# Designing a minibinder for a bacterial VOC family protein

Our target is a bacterial protein of the vicinal oxygen chelate (VOC) family, possibly one domain of a larger chain. The site we will look at is a set of strands and their neighbouring loops, with a mix of aromatic, aliphatic and charged side chains.

Here is the target sequence: MSALTQGTHHIGLTVSMLEESTAFFTQILGWKEVFRKPSYPAVFVSDGSIMLTLWQVKSNHRMEFDRRSNVGLHHLALGVANEETLQQIHQKIADSGLRIEFPPEDVGDGPSKHMMCYEPSGIRVEFLCKGN

And here is our starting binder, a helical design of 74 residues: SQNMTPAEWLDMLVRGNPIFQKYMENKLKPSDLPEDDQRLVLEGLKEILKYMGGDELADFVREEIKKFEEALGQ

Backbone model:
């Protein structure tokens, strides 16, 4: 029996710093803002392949992102075309002052490479390319 | 063949659609738009609804859809 689903349609993320998280995707990663609902508020962003919907956390008793203590998202991994693009992203994130957990390095013995950072709302984001 | 991803489709109907952008920015009613523009806005609203996950903000989008459907006699 083949899988009953055809990949990811979209992912909804609750964020604490909506404008800054949006800018991470649009200004650093070159994504497009596709739709905005100011009253929620919420912002939809896309790289042409996947849609993320970003929703401003509404509770005064919010829980911060914590992959070790909160059931939910451990990280979000985004594929990138090659090592040159990965280094470009790394430089842009470093220049922005966002937290980098580790810079580009081999996945295991390679040839794949990846890096890990935290976007402005504290969500853990990985970038991964196949090795050259 | 013409294979658009869901994200590309929404971008075309909403982000890259100047009529939809005008509707959203100016809070236009169906009566503010020609019939063909009403149809474009309705298509964009229906596409947006797919991403709202049943959240209460989807009620706002559903209400807008009803207004345009009524104006178009649907």
């Amino acid at each position: 029996m083949s899988a009953l689903t055809q990949g990811t349609h979209h992912i909804g993320l609750t964020v604490s710093m909506l404008e800054e998280s949006t800018a991470f995707f649009t200004q650093i990663l070159g994504w497009k803002e596709v739709f905005r609902k100011p009253s929620y508020p919420a912002v939809f962003v896309s790289d042409g392949s996947i849609m993320l919907t970003l929703w401003q956390v509404k509770s005064n008793h919010r829980m911060e992102f914590d992959r070790r203590s909160n059931v939910g998202l451990h990280h979000l991994a985004l594929g990138v075309a090659n090592e040159e693009t990965l280094q470009q992203i790394h430089q842009k994130i470093a220049d922005s002052g966002l937290r980098i957990e580790f810079p580009p390095e081999d996945v295991g013995d390679g040839p794949s490479k990846h890096m890990m950072c935290y976007e402005p709302s504290g969500i853990r984001v990985e970038f991964l390319c196949k090795g050259n | 063949s013409q294979n658009m991803t869901p994200a590309e489709w929404l971008d075309m109907l909403v982000r890259g659609n100047p009529i939809f952008q005008k509707y959203m920015e100016n809070k236009l009613k169906p009566s503010d738009l020609p019939e063909d523009d009403q149809r474009l806005v309705l298509e964009g609203l229906k596409e947006i609804l797919k991403y709202m996950g049943g959240d209460e903000l989807a009620d706002f989008v559903r209400e807008e859809i009803k207004k345009f459907e009524e104006a178009l006699g649907q």

Every structure and every effect on binding here is a computed estimate, and none has been measured. A script chooses the mutations, always in the binder, and each candidate is compared with the best design so far, which I'll call the parent sequence. At the outset, the model cannot place the binder on the target with confidence.

## The binder's helices and loops

We begin with A7G/L57M, whose predicted consequence for complex formation is a loss. Glycine in helix 1 tends to loosen the backbone, and methionine gives helix 3 a more flexible side chain. Neither design has a reliable pose, so contacts cannot tell us why, and we keep the starting sequence.

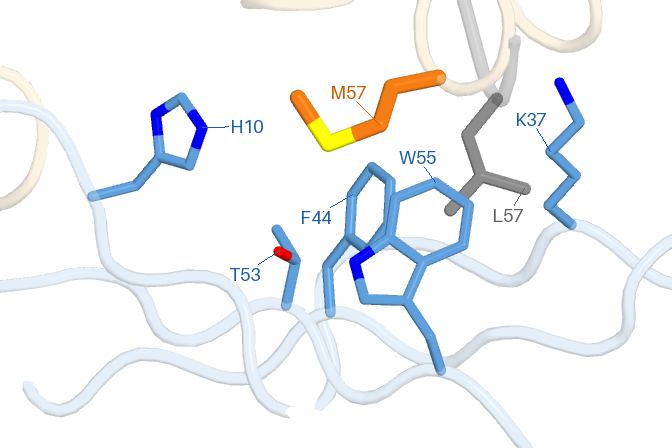
L57M near target K37, F44 and W55, with the old binder laid onto the new pose; in all close-ups the old side chain is gray, the new one orange and target residues blue. In every panel, a dashed line is a polar contact in that particular model; the discussion ignores those that don't recur across predictions.

Following M24F/D55L, the complex shows impaired binding in the model. Helix 1 gains an aromatic ring and a loop trades a charge for a hydrophobic group, but the placement remains uncertain, leaving no contacts to interpret.

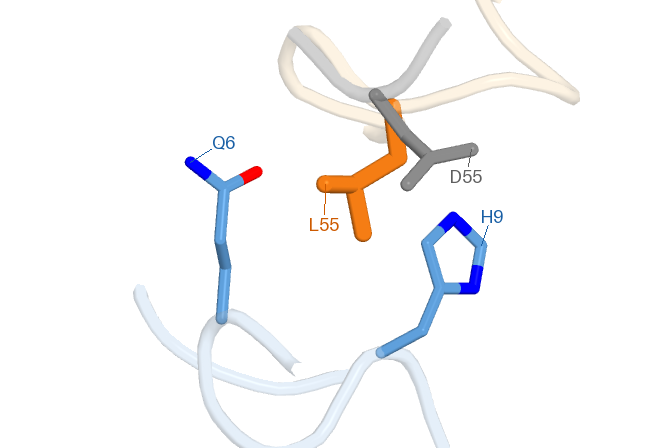
D55L near target Q6 and H9, with the old binder laid onto the new pose.

The A7L variant is expected to lose affinity for the target. Leucine adds hydrophobic bulk to helix 1 without settling the binder anywhere, so the cause stays open.

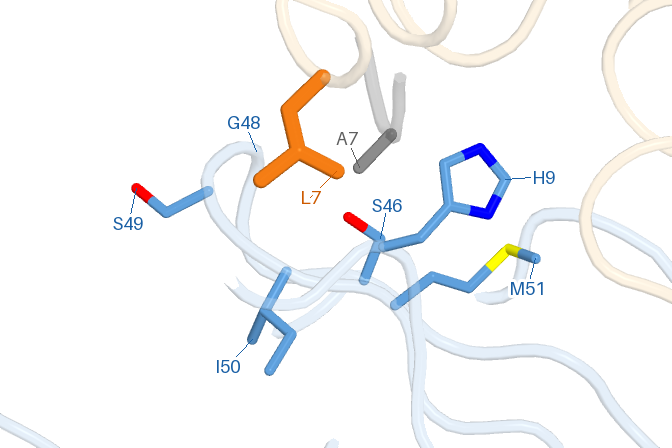
A7L with target H9, S46, I50 and M51.

For Y51F, the predicted affinity is a large improvement over the parent sequence. We now have a credible pose, in which this helix 2 phenylalanine lies against target H9, H10, F44, M51 and T53. A flat ring plausibly suits those histidines and hydrophobic side chains. Tyrosine has a ring too, though, and the contacts do not explain why removing its hydroxyl matters so much here. We carry Y51F forward.

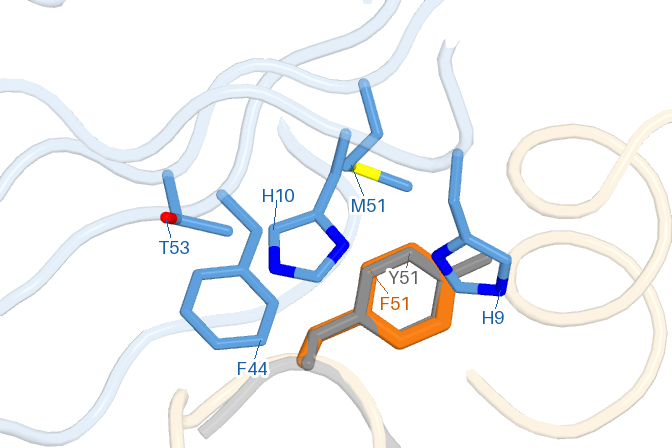
Y51F among target H9, H10, F44, M51 and T53.

With L57F, we compute a large loss in complex formation. In the parent sequence, this helix 3 leucine rests against target Y40, and its backbone hydrogen-bonds to target K37. Phenylalanine leaves the pose uncertain, perhaps because its rigid ring fits poorly there. Leucine stays.

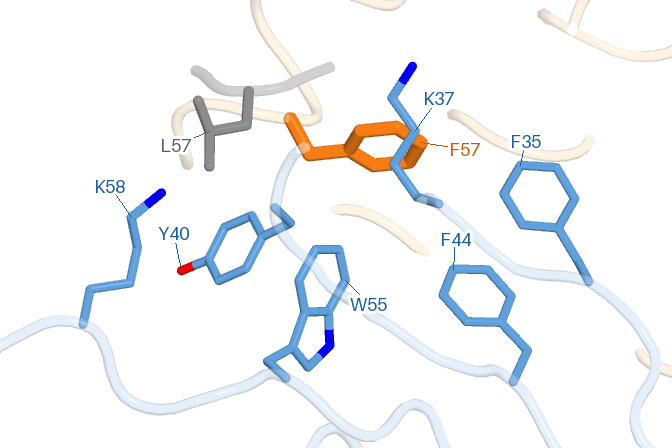
L57F with target F35, K37, Y40 and W55.

## The patch around target H9, H10 and F44

After A7V/F51M, modelled binding is severely impaired. Binder A7 sits against target I50 and M51 in the parent sequence, while binder F51 covers the histidine patch. The candidate has no dependable placement. Either the branched valine in a helix or the missing ring could be responsible.

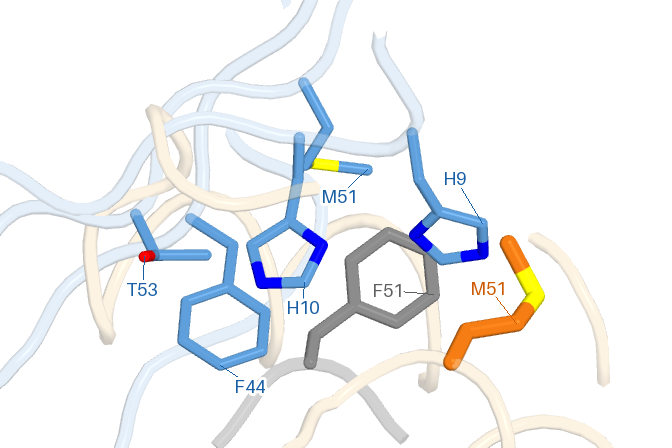
F51M beside target H9, H10 and F44, with the variant laid onto the earlier pose.

The F51Q variant is predicted to lose a great deal of affinity. The model no longer finds a convincing complex, and here a single mutation is responsible. A flexible polar amide is probably a poor partner for target F44 and M51.

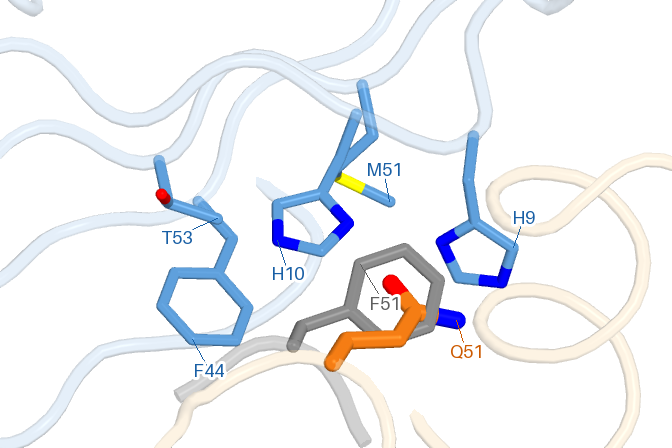
F51Q beside target H10, F44 and M51, with the variant laid onto the earlier pose.

For F51L, the affinity prediction is a steep decline. Leucine is hydrophobic, yet the pose becomes uncertain again. I infer that this patch needs the broad, flat face of an aromatic ring, so the parent sequence keeps F51.

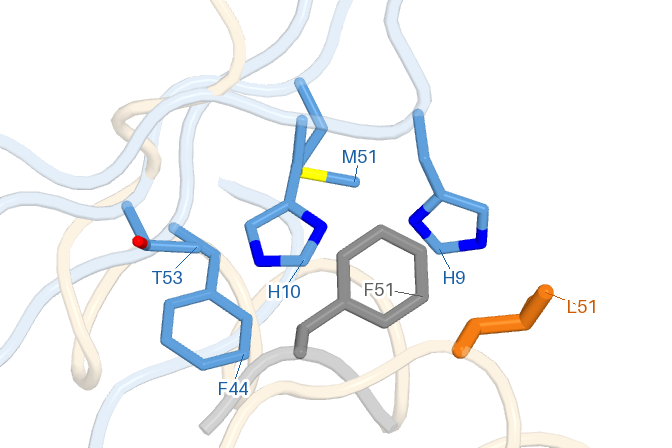
F51L beside target H9, F44 and T53, with the variant laid onto the earlier pose.

## The strand from target K32 to K37, and its neighbours

E8R/N17H brings a large predicted gain in complex formation. Both mutations lie in helix 1. Binder N17 has no stable contact, whereas H17 hydrogen-bonds to target E33 and lies along E33, V34, F35 and R36. Histidine offers both a hydrogen-bonding group and a ring, which may suit this partly charged strand. Meanwhile, binder E8 touches target G48, and R8 makes no lasting contact.

The pose also shifts. Binder T5 loses its hydrogen bond to the backbone of target G48, and binder P6 and A7 leave target H9 and I50, respectively. Binder W9 now settles against target S46, G48 and M51. We cannot divide the credit between the mutations, and both go forward.

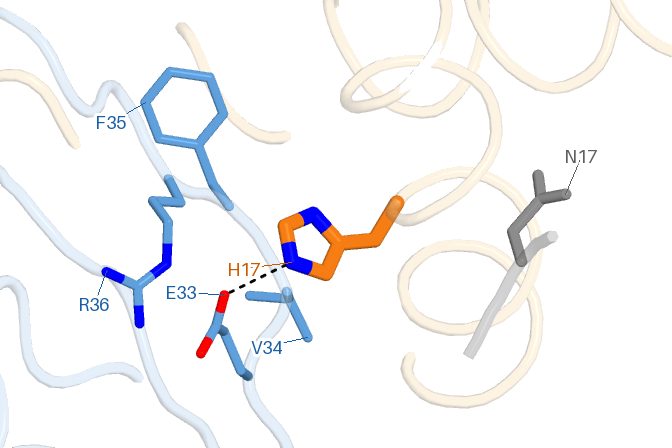
N17H along target E33, V34, F35 and R36, with the old binder laid onto the new pose.

Following K27N/F51Y, the complex shows improved predicted binding. Binder position 27, in a loop, has no consistent target contact before or after. The restored tyrosine keeps the phenylalanine's contacts with target H9, H10, F44 and M51, along with the hydrogen bond from its own backbone to target H10. Elsewhere, binder D55 stops resting against target Y40.

These contacts do not explain the gain, but notice that in this background the patch accepts either ring. This candidate becomes the parent sequence.

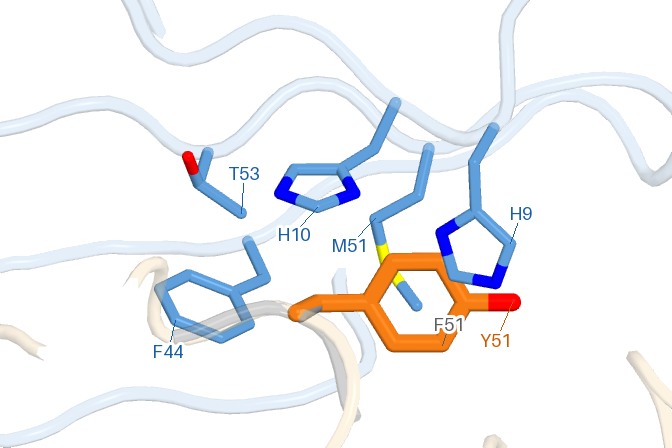
F51Y among target H9, H10, F44, M51 and T53.

## The region around target Y40 and W55, and the adjoining surface

The K50L/L57A variant is expected to lose much of its affinity. Binder position 50, in helix 2, only grazes target H9 and H10 with either side chain. Binder L57 reaches target K37, Y40 and W55, but alanine retains only K37.

Binder Y51 and D55 also lose their hydrogen bonds to target H10 and Y40, respectively, and binder M52 moves from target F35 to W55. Lost hydrophobic packing at binder position 57 is a likely contributor, although this pair does not isolate it.

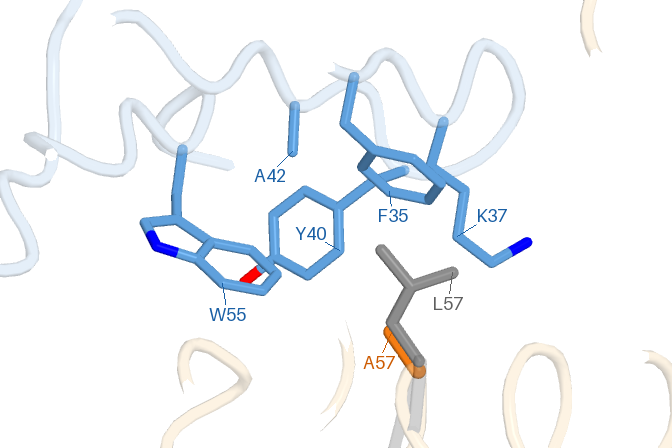
L57A with target F35, K37, Y40 and W55.

For G53W/E56M, computed affinity falls far below that of the parent sequence. Binder G53, in a loop, just brushes target H10, and binder E56, in helix 3, lies against target Y40. The candidate cannot be placed reliably. The loop may need glycine's flexibility, or replacing the glutamate may be costly in itself.

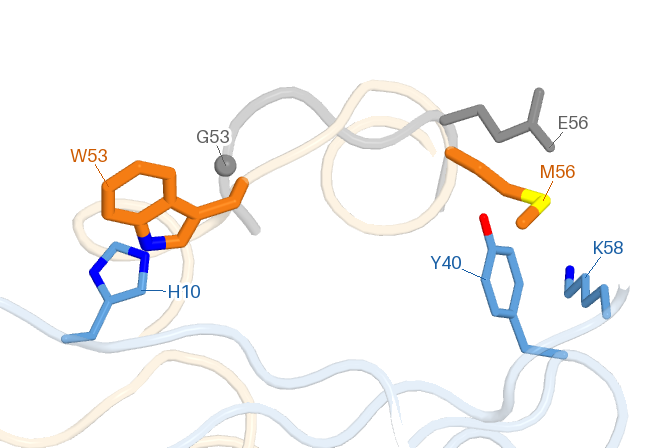
G53W/E56M with target H10, Y40 and K58, with the variant laid onto the earlier pose.

Y51N/F60W produces a large modelled loss in complex formation. Asparagine removes the ring from the histidine patch, while tryptophan enlarges the helix 3 side chain that leans on target K37. No trustworthy pose remains. That agrees with the need for a ring at binder position 51, so we learn little about tryptophan.

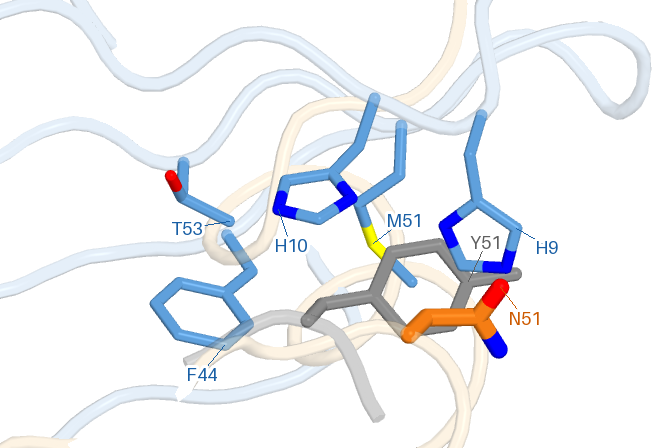
Y51N beside target H9, H10 and F44, with the variant laid onto the earlier pose.

With L13V/F60D, the complex shows strongly impaired predicted binding. Binder position 13, in helix 1, still touches target V34, and binder D60 keeps the contact with target K37 and even adds a salt bridge. But binder L10 leaves target K32, and binder Q21 and D55 lose their hydrogen bonds to the target's R36 backbone and Y40, respectively.

So a new salt bridge does not guarantee a better design. Valine and aspartate are both smaller and less favorable in helices than the residues they replace, which may disturb the wider fit.

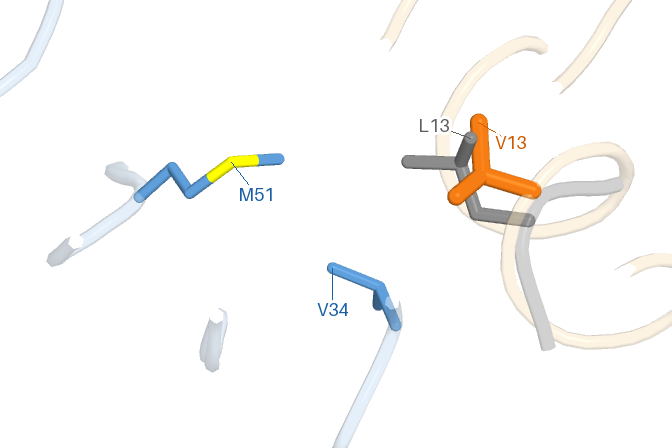
L13V with target V34 and M51.

The M52K/D55S variant is predicted to lose affinity heavily. Both residues lie in the loop before helix 3. In the parent sequence, binder M52 nestles against target F35 and F44, and binder D55 hydrogen-bonds to target Y40 and touches target W55. The candidate's placement is uncertain. Putting a charge against those phenylalanines could be costly, and serine may be too short to reach the tyrosine.

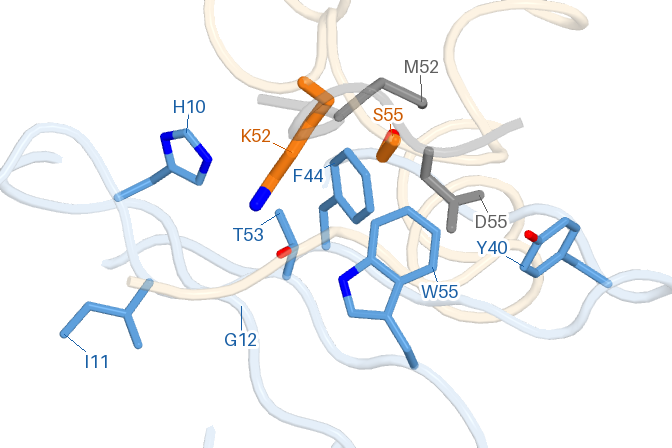
M52K/D55S with target Y40, F44 and W55, with the variant laid onto the earlier pose.

## Across the strands of the site

For Q21K/Y51P, predicted affinity declines sharply. Binder Q21, in helix 1, lies against target R36 and hydrogen-bonds to its backbone, so lysine would bring a positive charge next to that arginine. Proline removes the ring at binder position 51 and probably distorts helix 2. Either change could explain why the model loses confidence in the pose.

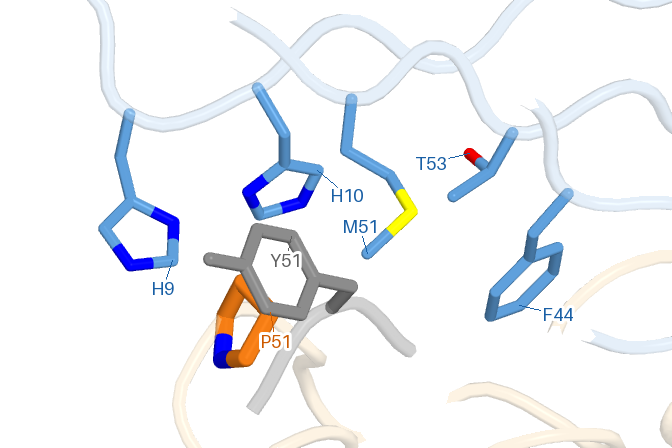
Y51P beside target H9, H10 and F44, with the variant laid onto the earlier pose.

The computed consequence of L57V for complex formation is a loss. Valine still touches target K37, Y40 and W55, and adds F35. However, binder D55 loses both its hydrogen bond to target Y40 and its contact with target W55. Taken with the other substitutions here, this suggests that leucine's particular shape helps position the neighbouring loop.

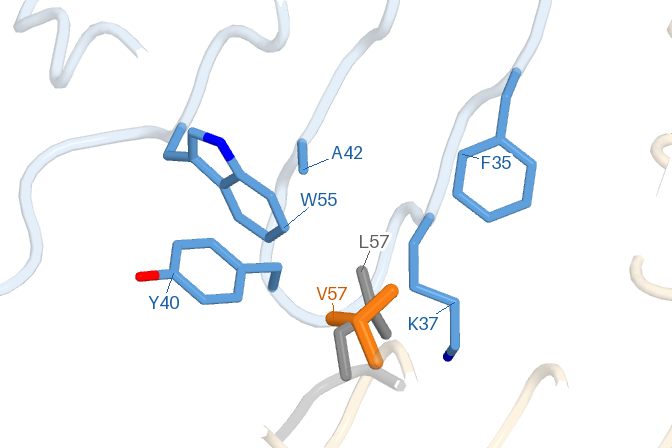
L57V with target F35, K37, Y40 and W55.

Following H17N/V61W, modelled binding is greatly impaired. Reverting to asparagine removes the histidine that hydrogen-bonds to target E33, while tryptophan may crowd the spot where binder V61, in helix 3, meets target F35. The pose becomes unreliable. This fits an important role for binder H17 without proving it.

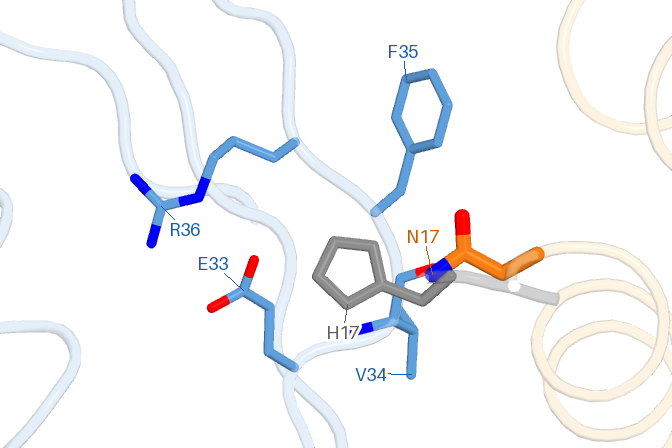
H17N along target E33, V34, F35 and R36.

The L10M variant is expected to lose a great deal of affinity. This helix 1 leucine touches target K32 and G48, and methionine keeps those contacts while extending to target V34 and S46. The contacts do not account for the decline, and the parent sequence stays.

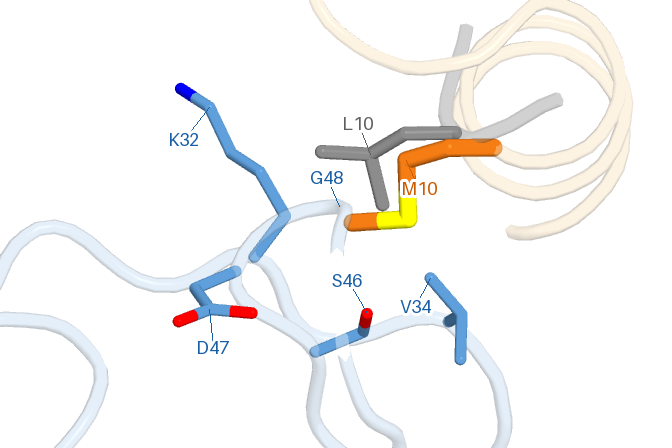
L10M with target K32, V34, S46 and G48.

## What this target wants from a binder

The best design overall is the K27N/F51Y candidate. It has a confidently modelled interface and is predicted to bind far better than the start. Because binder position 51 has returned to tyrosine, its net mutations are just E8R/N17H/K27N.

Here is its sequence: SQNMTPARWLDMLVRGHPIFQKYMENNLKPSDLPEDDQRLVLEGLKEILKYMGGDELADFVREEIKKFEEALGQ

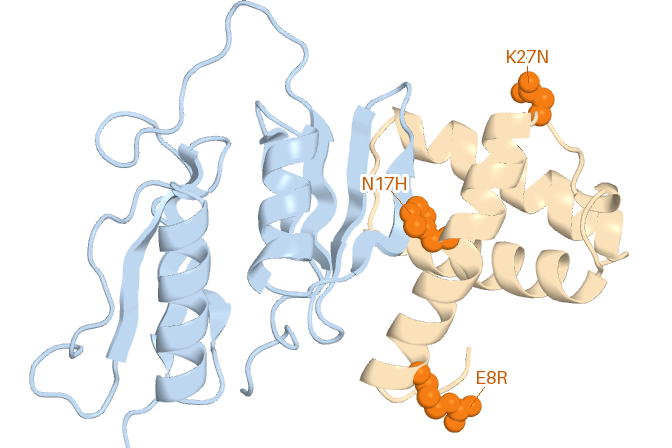
The final complex, with the target pale blue, the binder pale orange and the side chains that differ from the start shown as orange spheres.

The predictions favor an aromatic ring at binder position 51, against target H9, H10, F44 and M51. Phenylalanine serves, as does tyrosine once E8R/N17H is present. Beside it, hydrophobic binder I48 and M52 cover target F35 and F44.

Along helix 1, they favor leucine at binder position 10, with W9, L13 and V14 providing further nonpolar contact. The favored design also has binder H17 hydrogen-bonding to target E33 and binder Q21 to the backbone of target R36, though neither is tested alone.

Near target K37, Y40 and W55, they favor leucine at binder position 57, with binder D55 hydrogen-bonding to the tyrosine. Binder E56, F60 and V61 complete that edge, against target Y40, K37 and F35, respectively.

The predictions argue against nonaromatic residues at binder position 51, smaller or bulkier replacements for binder L57, and methionine at binder position 10. They also warn against trusting an added contact or salt bridge, especially when it comes with the loss of existing hydrogen bonds.